The binder, a nanobody, covers a patch of strands and loops on a DUF5655 domain-containing protein from Nonomuraea, where aromatic and aliphatic side chains lie among charged ones. All structures and outcomes here are computed predictions, with no experiment behind them.

Target: MDSWTVERHLDGKSAEVVGLYHRFIELAEGCGPFGYAVSKSAIVLKGTRRGFAGVVPGATGLKGFFDLRREVSDRRISRCDPYTKRLFVAQWSVSSAGDLDDEFAGWLREAYAVGQGAHLQGPPLR

Starting binder: QVQLQESGGGLVQAGGSLRLSCAASGQTFSDYSMGWFRQAPGKEREFVALIPSWFYIEYYADSVQGRFTISRDNAETTVYLQMNSLKPEDTAVYYCAAATKKGRLLEDKYAYWGQGTQVTVSS

Computed backbone of the complex, before any changes:
């Protein structure tokens, strides 16, 4: 079978990476309810209107993205590009529990709001 | 330099499916982020779907997420758009576009564009 699951993404990953993934999910759960859309590419978290975040467990940490209403800059953000008239995509990586701090959690809350449709309120970004 | 040619457009009933193809010619296809855009009569061109060159995770406009799937085949130098559960609102000319690795992903930063293919969804 070629279906992808969270368990398949975590298979073979270190205890540290599995722990980091679960900490990320705990932060997401703190925002409110969400669903999953799991593919070969990523574990995507979905709100009521759209996917808002993705996470990819790797050998030494997590990589992923957030859909955000603004540009962000940080050592953990490798790129942040506008890709629609209403959304930026921020591509991030983390390698330790310390990287999942209050600022990271803030971005995740902003992304969750996008998953619920917040970006559809008001005018486009430009 | 890359040249893009779309194909696969046509007339389809609502609820139906179409698969668009975008054949690329030129060097270094795998270095380009590939996108699909569409333009309905009297409307601005709008983003549909994107697959970046550096992070092969797909992104979609709100209006098509869950119904459309973008994919690429670097060996065939082709990008595809699978369109399922089509609605009359999906009627438009569909354009394939490419951005370089340094290029931003927003529409005005795509350097190469195809000529477009018409998709018409009848009710």
């Amino acid at each position: 079978m070629d279906s992808w699951t969270v368990e398949r993404h975590l298979d073979g990953k270190s205890a540290e990476v599995v722990g980091l993934y679960h900490r990320f999910i705990e932060l997401a759960e703190g925002c409110g309810p969400f669903g999953y859309a799991v593919s070969k590419s990523a574990i995507v978290l979905k709100g009521t209107r759209r996917g808002f975040a993705g996470v990819v467990p790797g050998a030494t940490g997590l990589k992923g993205f957030f859909d955000l209403r603004r540009e962000v800059s940080d050592r953990r953000i490798s790129r942040c590009d506008p890709y629609t008239k209403r959304l930026f995509v921020a591509q991030w990586s983390v390698s330790s529990a310390g990287d999942l701090d209050d600022e990271f959690a803030g971005w995740l809350r902003e992304a969750y709001a996008v998953g619920q449709g917040a970006h559809l309120q008001g005018p486009p970004l430009r | 330099q890359v040249q893009l040619q779309e194909s696969g457009g046509g007339l389809v009933q609502a609820g139906g499916s179409l698969r668009l193809s975008c054949a690329a010619s030129g060097q270094t296809f795998s270095d380009y982020s590939m996108g699909w855009f569409r333009q309905a009569p009297g409307k601005e061109r709008e983003f549909v779907a994107l697959i970046p060159s550096w992070f092969y995770i797909e992104y979609y406009a709100d209006s098509v997420q869950g119904r459309f799937t973008i994919s690429r085949d670097n060996a065939e130098t082709t990008v595809y758009l699978q369109m399922n559960s089509l609605k009359p609102e999906d009627t438009a000319v569909y354009y394939c576009a490419a951005a370089t690795k340094k290029g931003r992903l927003l529409e005005d930063k795509y350097a190469y564009w195809g000529q477009g293919t018409q998709v018409t969804v009848s009710s």

Numbering is sequential along each chain and follows no antibody scheme. At the start, the binder's CDR2 loop lies across target F65, Y83, V89 and Q91, while CDR3 meets target D81 to T84. Its framework also contributes, with F47 against target Y83 and T84, and D62 paired with target R50. Each mutant is made from, and compared with, the best design so far, called the current lead.

## Mutant 1: L105F and L106F

Due to L105F and L106F, the predicted interaction is severely undermined. In the lead, binder L105 rests against target D81 and Y83, and binder L106 against target P82 and T84. The mutant cannot be placed reliably, so it is only an inference that the rings are too bulky.

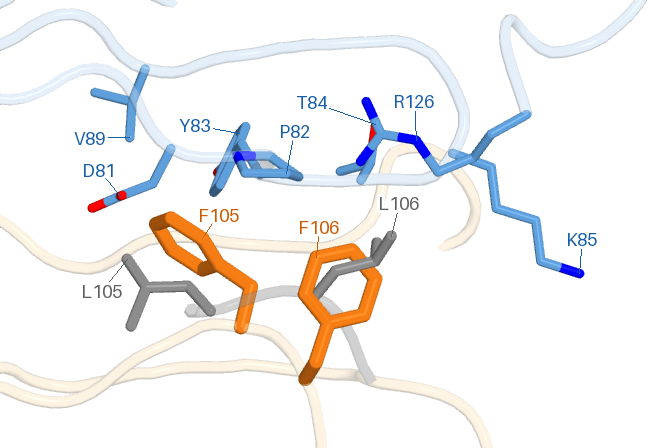
L105F and L106F near target D81 to T84, with old side chains gray, new ones orange and target residues blue. Dashes in these pictures mark polar contacts in a single prediction; the text counts only contacts that most of the models share.

## Mutant 2: W54T and L106Q

W54T and L106Q are expected to leave the binder holding the target far less tightly. Binder W54 normally leans on target R79 and hydrogen-bonds to target Q91. No dependable complex emerges, but shrinking this ring while making binder position 106 polar plausibly costs both loops nonpolar contact.

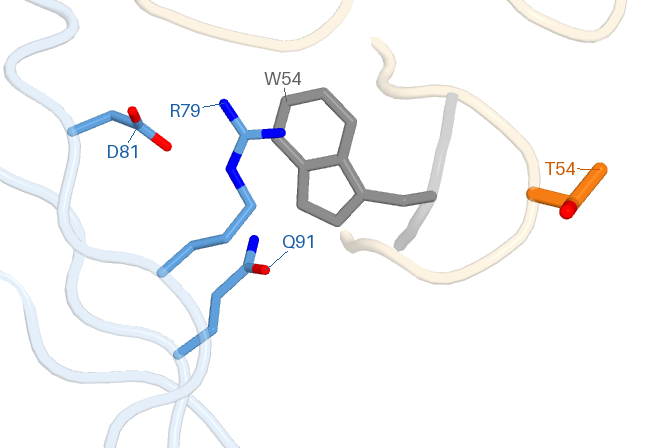
W54T, laid onto the earlier design's pose, near target R79, D81 and Q91.

## Mutant 3: Y59M and Y110F

For the Y59M and Y110F mutant, predicted affinity rises sharply, and it becomes the current lead. Binder M59 keeps the tyrosine's contacts with target Y83 and V89, but gives up target F65 and a hydrogen bond to target Q91. Binder Q65 shifts its hydrogen bond from the target's G51 backbone to R50. Flexible methionine may fit this patch better, although position 110, without steady target contact either way, could contribute indirectly.

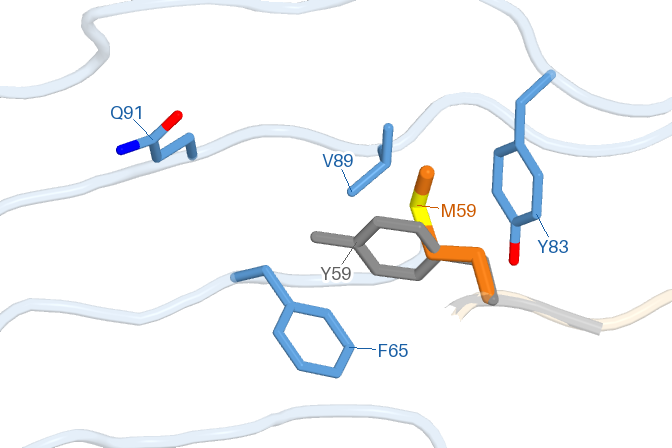
Y59M among target F65, Y83, V89 and Q91.

## Mutant 4: I57L and L105Y

Relative to the current lead, I57L and L105Y make a much poorer predicted binder. Binder I57 sits against target A42 and F65, and leucine moves its branch point. The new contacts are uncertain, but another setback with a ring at binder position 105 suggests limited room beside target D81 and Y83.

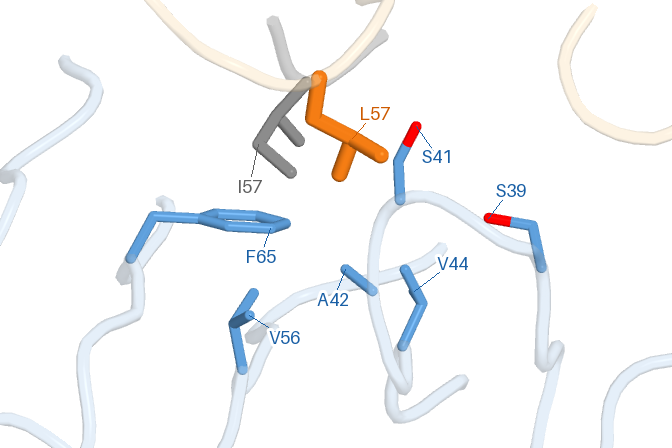
I57L near target A42, V56 and F65.

## Mutant 5: P52M and Y56F

If P52M and Y56F are made, the binder is predicted to bind better, and both changes carry forward. Binder M52 reaches target Q91, whereas proline had no lasting contact. Binder F56 retains the backbone hydrogen bond to target S41, which needs no tyrosine hydroxyl. Binder W54 trades its target R79 contact and Q91 hydrogen bond for packing against target K63, G64 and Q91. Closer packing along CDR2 may explain the gain.

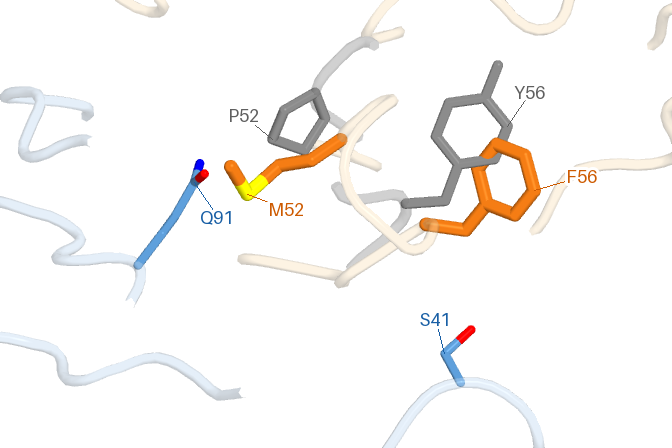
P52M and Y56F with target S41 and Q91.

## Mutant 6: F55W and R104D

According to the structural model, F55W and R104D greatly decrease binding. The ring at binder position 55 moves from target K63 to G64, and binder W54 loses target G64. Binder R104 had formed a salt bridge with target D81, whereas aspartate only grazes target R79. Reversing that charge is a likely cost, though the larger ring may share the blame.

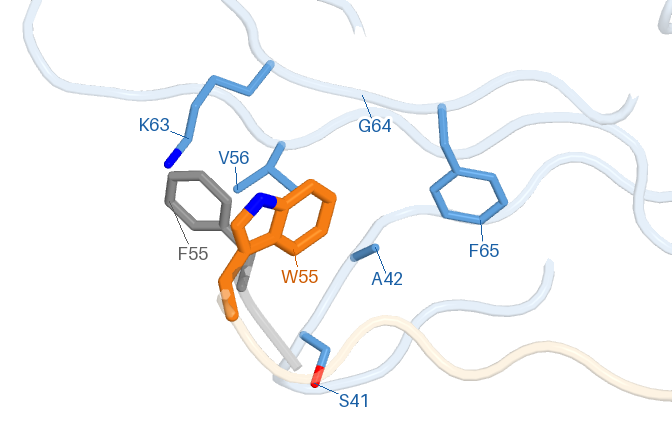
F55W near target K63, G64 and F65.

## Mutant 7: R104Q and L106Y

Due to R104Q and L106Y, the modelled interaction is greatly weakened. Neutral glutamine loses the salt bridge to target D81. The lead's L106 nestles against target P82, Y83 and R126, but tyrosine merely brushes P82 and R126. Binder L105 also loses target Y83, suggesting that this whole CDR3 segment loosens.

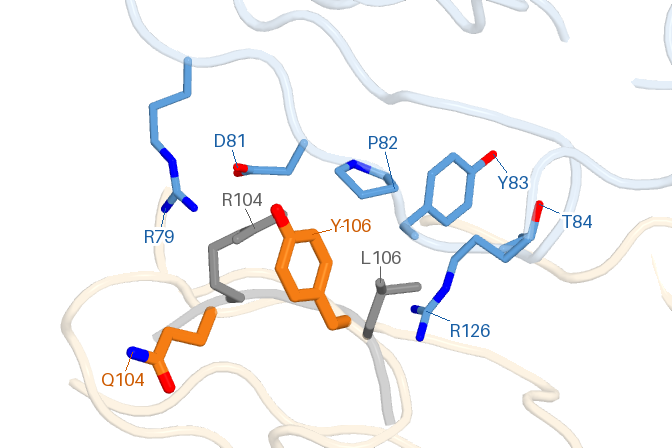
R104Q and L106Y near target D81, P82, Y83 and R126.

## Mutant 8: F56T and M59R

F56T and M59R are expected to leave binding about as tight, so the lead stays. Binder R59 lies along target F65, Y83 and V89, as methionine now does, and adds a salt bridge to target D67 and a hydrogen bond to the target's G51 backbone. However, it approaches the positive target R50. Binder T56 only skims target S41, and binder M52 loses target Q91. These gains and costs may cancel.

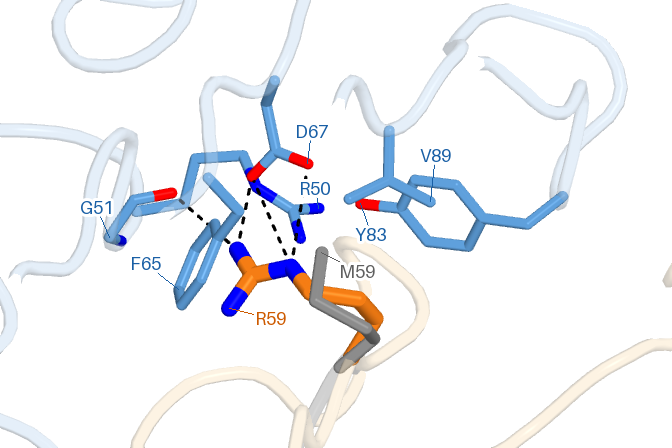
M59R among target R50, G51, F65, D67, Y83 and V89.

## Mutant 9: S33N and A99V

For the S33N and A99V mutant, computed affinity rises, making it the current lead. Binder N33, in CDR1, gains a glancing contact with target R79, while neither alanine nor valine at binder position 99 steadily meets the target. The contacts do not explain the improvement.

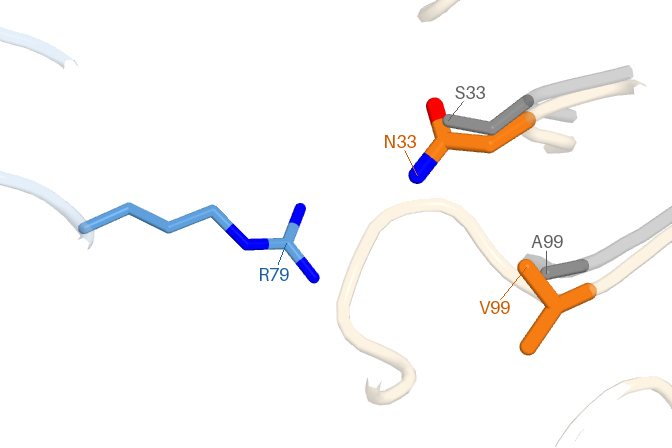
S33N and A99V with target R79.

## Mutant 10: W54F and F55I

Relative to the current lead, W54F and F55I give a roughly equivalent predicted binder and are not kept. Binder F54 holds target K63 and Q91 but loses G64, while binder I55 extends from target K63 to V56 and G64. The two hydrophobic residues seem able to share this surface in different ways.

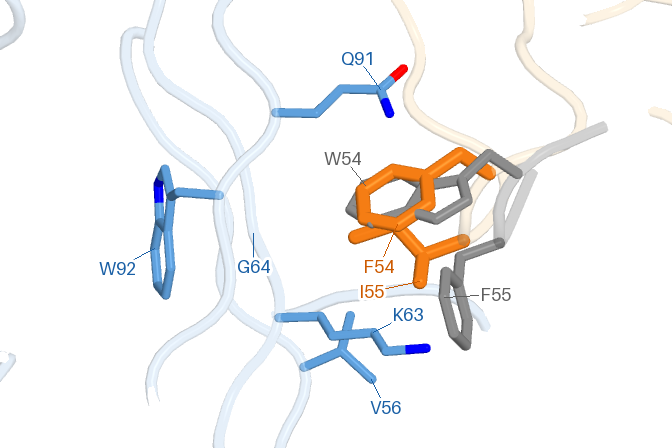
W54F and F55I near target V56, K63, G64 and Q91.

## Mutant 11: R104K and L106G

If R104K and L106G are made, the binder is predicted to bind far worse, with no trustworthy placement. Lysine keeps the positive charge but may not reproduce arginine's pairing with target D81. Glycine removes the side chain covering target P82 and Y83 and makes the backbone more flexible. Either change could be responsible.

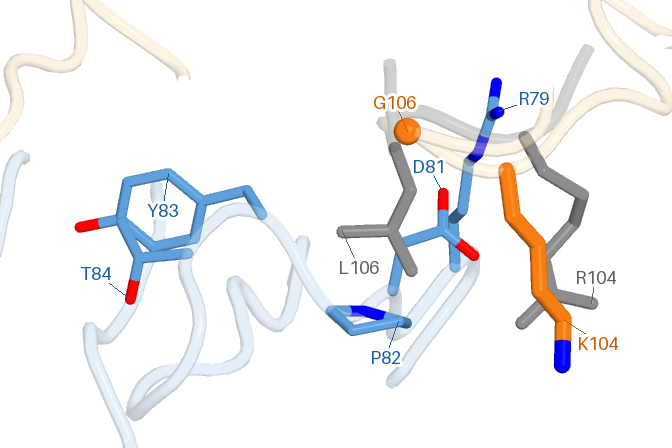
R104K and L106G near target D81, P82 and Y83.

## Mutant 12: R104Y and L106I

According to the structural model, R104Y and L106I sharply decrease binding. Tyrosine cannot supply the charge that pairs with target D81, and isoleucine presents a different shape to target P82 and Y83. The bound arrangement is unresolved, so both explanations remain tentative.

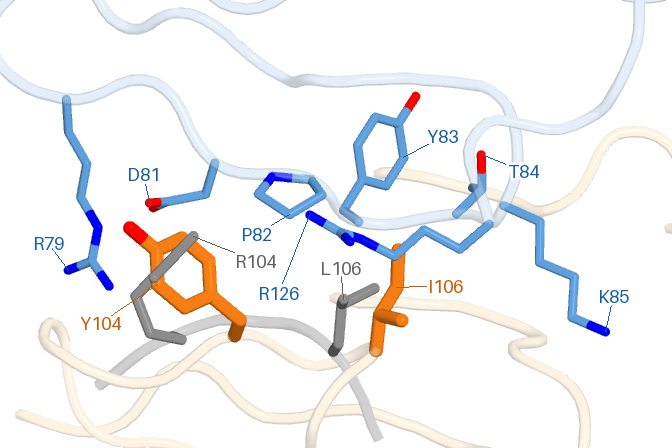
R104Y and L106I beside target D81, P82 and Y83.

## Mutant 13: G103E and L105E

Due to G103E and L105E, the computed interaction is badly undermined. In the lead, binder G103 makes a backbone hydrogen bond to target R79, and binder L105 touches target D81 and Y83. The mutant's position is uncertain, but the new carboxylates could repel target D81, and losing glycine may strain the loop.

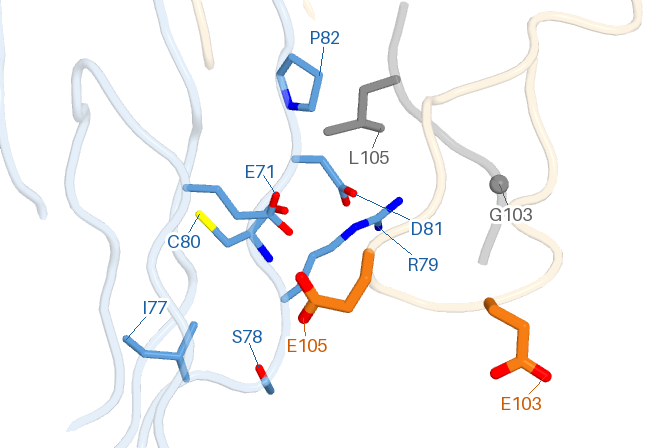
G103E and L105E, laid onto the earlier design's pose, near target R79, D81 and P82.

## Mutant 14: W54T and L105A

W54T and L105A are expected to leave the binder far less tightly bound. Threonine keeps only a faint contact with target Q91, where tryptophan also covered K63 and G64. Alanine gives up target D81 and Y83 and just reaches P82. Binder R104, though unchanged, loses its salt bridge, suggesting that the neighbouring leucine helps position it.

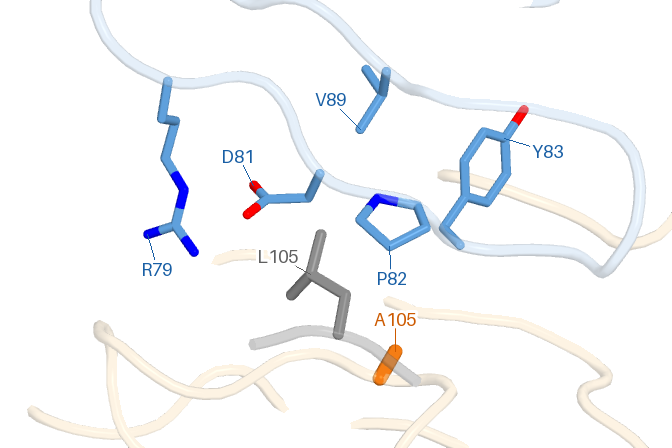
L105A near target D81, P82 and Y83.

## Mutant 15: F56V and R104S

For the F56V and R104S mutant, predicted affinity falls. Binder V56 settles against target S41, which phenylalanine now only brushes, but binder W54 loses target K63 and G64. Serine forfeits the salt bridge to target D81 and finds no stable partner. These losses probably outweigh the added packing.

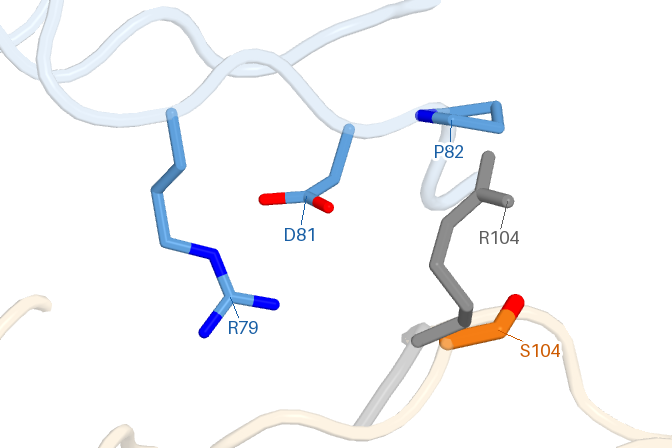
R104S near target R79, D81 and P82.

## Mutant 16: M59H and L106W

Relative to the current lead, M59H and L106W make a far poorer predicted binder. Binder M59 contacts target Y83 and V89, and binder L106 contacts target P82 and Y83. No reliable geometry is found for the mutant, but a polar ring and a very large one may fit poorly around target Y83.

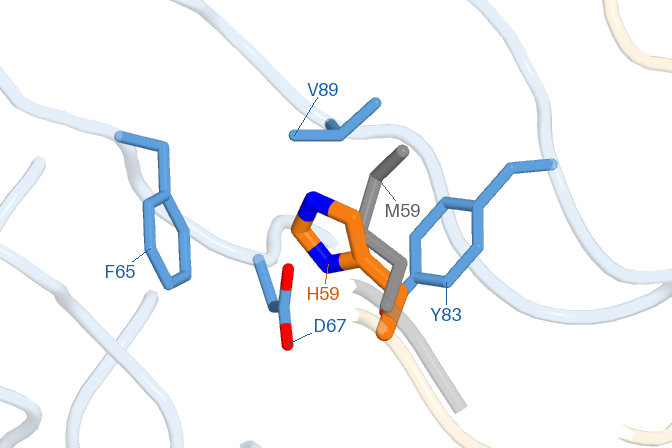
M59H among target F65, D67, Y83 and V89.

## The best design

Mutant 9 is the best overall, carrying S33N, P52M, Y56F, Y59M, A99V and Y110F. It is predicted to bind far better than the starting binder, with a confidently modelled interface.

Final binder: QVQLQESGGGLVQAGGSLRLSCAASGQTFSDYNMGWFRQAPGKEREFVALIMSWFFIEMYADSVQGRFTISRDNAETTVYLQMNSLKPEDTAVYYCAAVTKKGRLLEDKFAYWGQGTQVTVSS

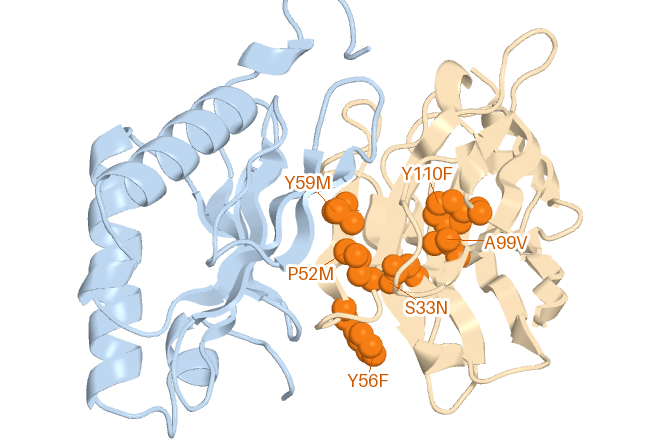
The final complex, with the target pale blue, the binder pale orange and side chains that differ from the start as orange spheres.

The predictions favor keeping binder R104 opposite target D81, with leucines at 105 and 106 over target D81 to Y83. Every mutant altering these positions fares worse, although none isolates a single change. Binder K101 and G103 add backbone hydrogen bonds to target R79.

In CDR2, the predictions favor hydrophobic side chains, with more freedom of shape: methionine at 52 against target Q91, an aromatic at 54 and a nonpolar residue at 55 by target K63, isoleucine at 57 on target F65, and a long, flexible chain at 59 over target Y83 and V89. Framework contacts, including binder F47 on target Y83 and binder D62 with target R50 and H119, persist but are untested.

The changes to avoid, on these predictions, are losing arginine at binder position 104, shrinking 54 to threonine, and putting rings, polar groups or very small residues at 105 and 106.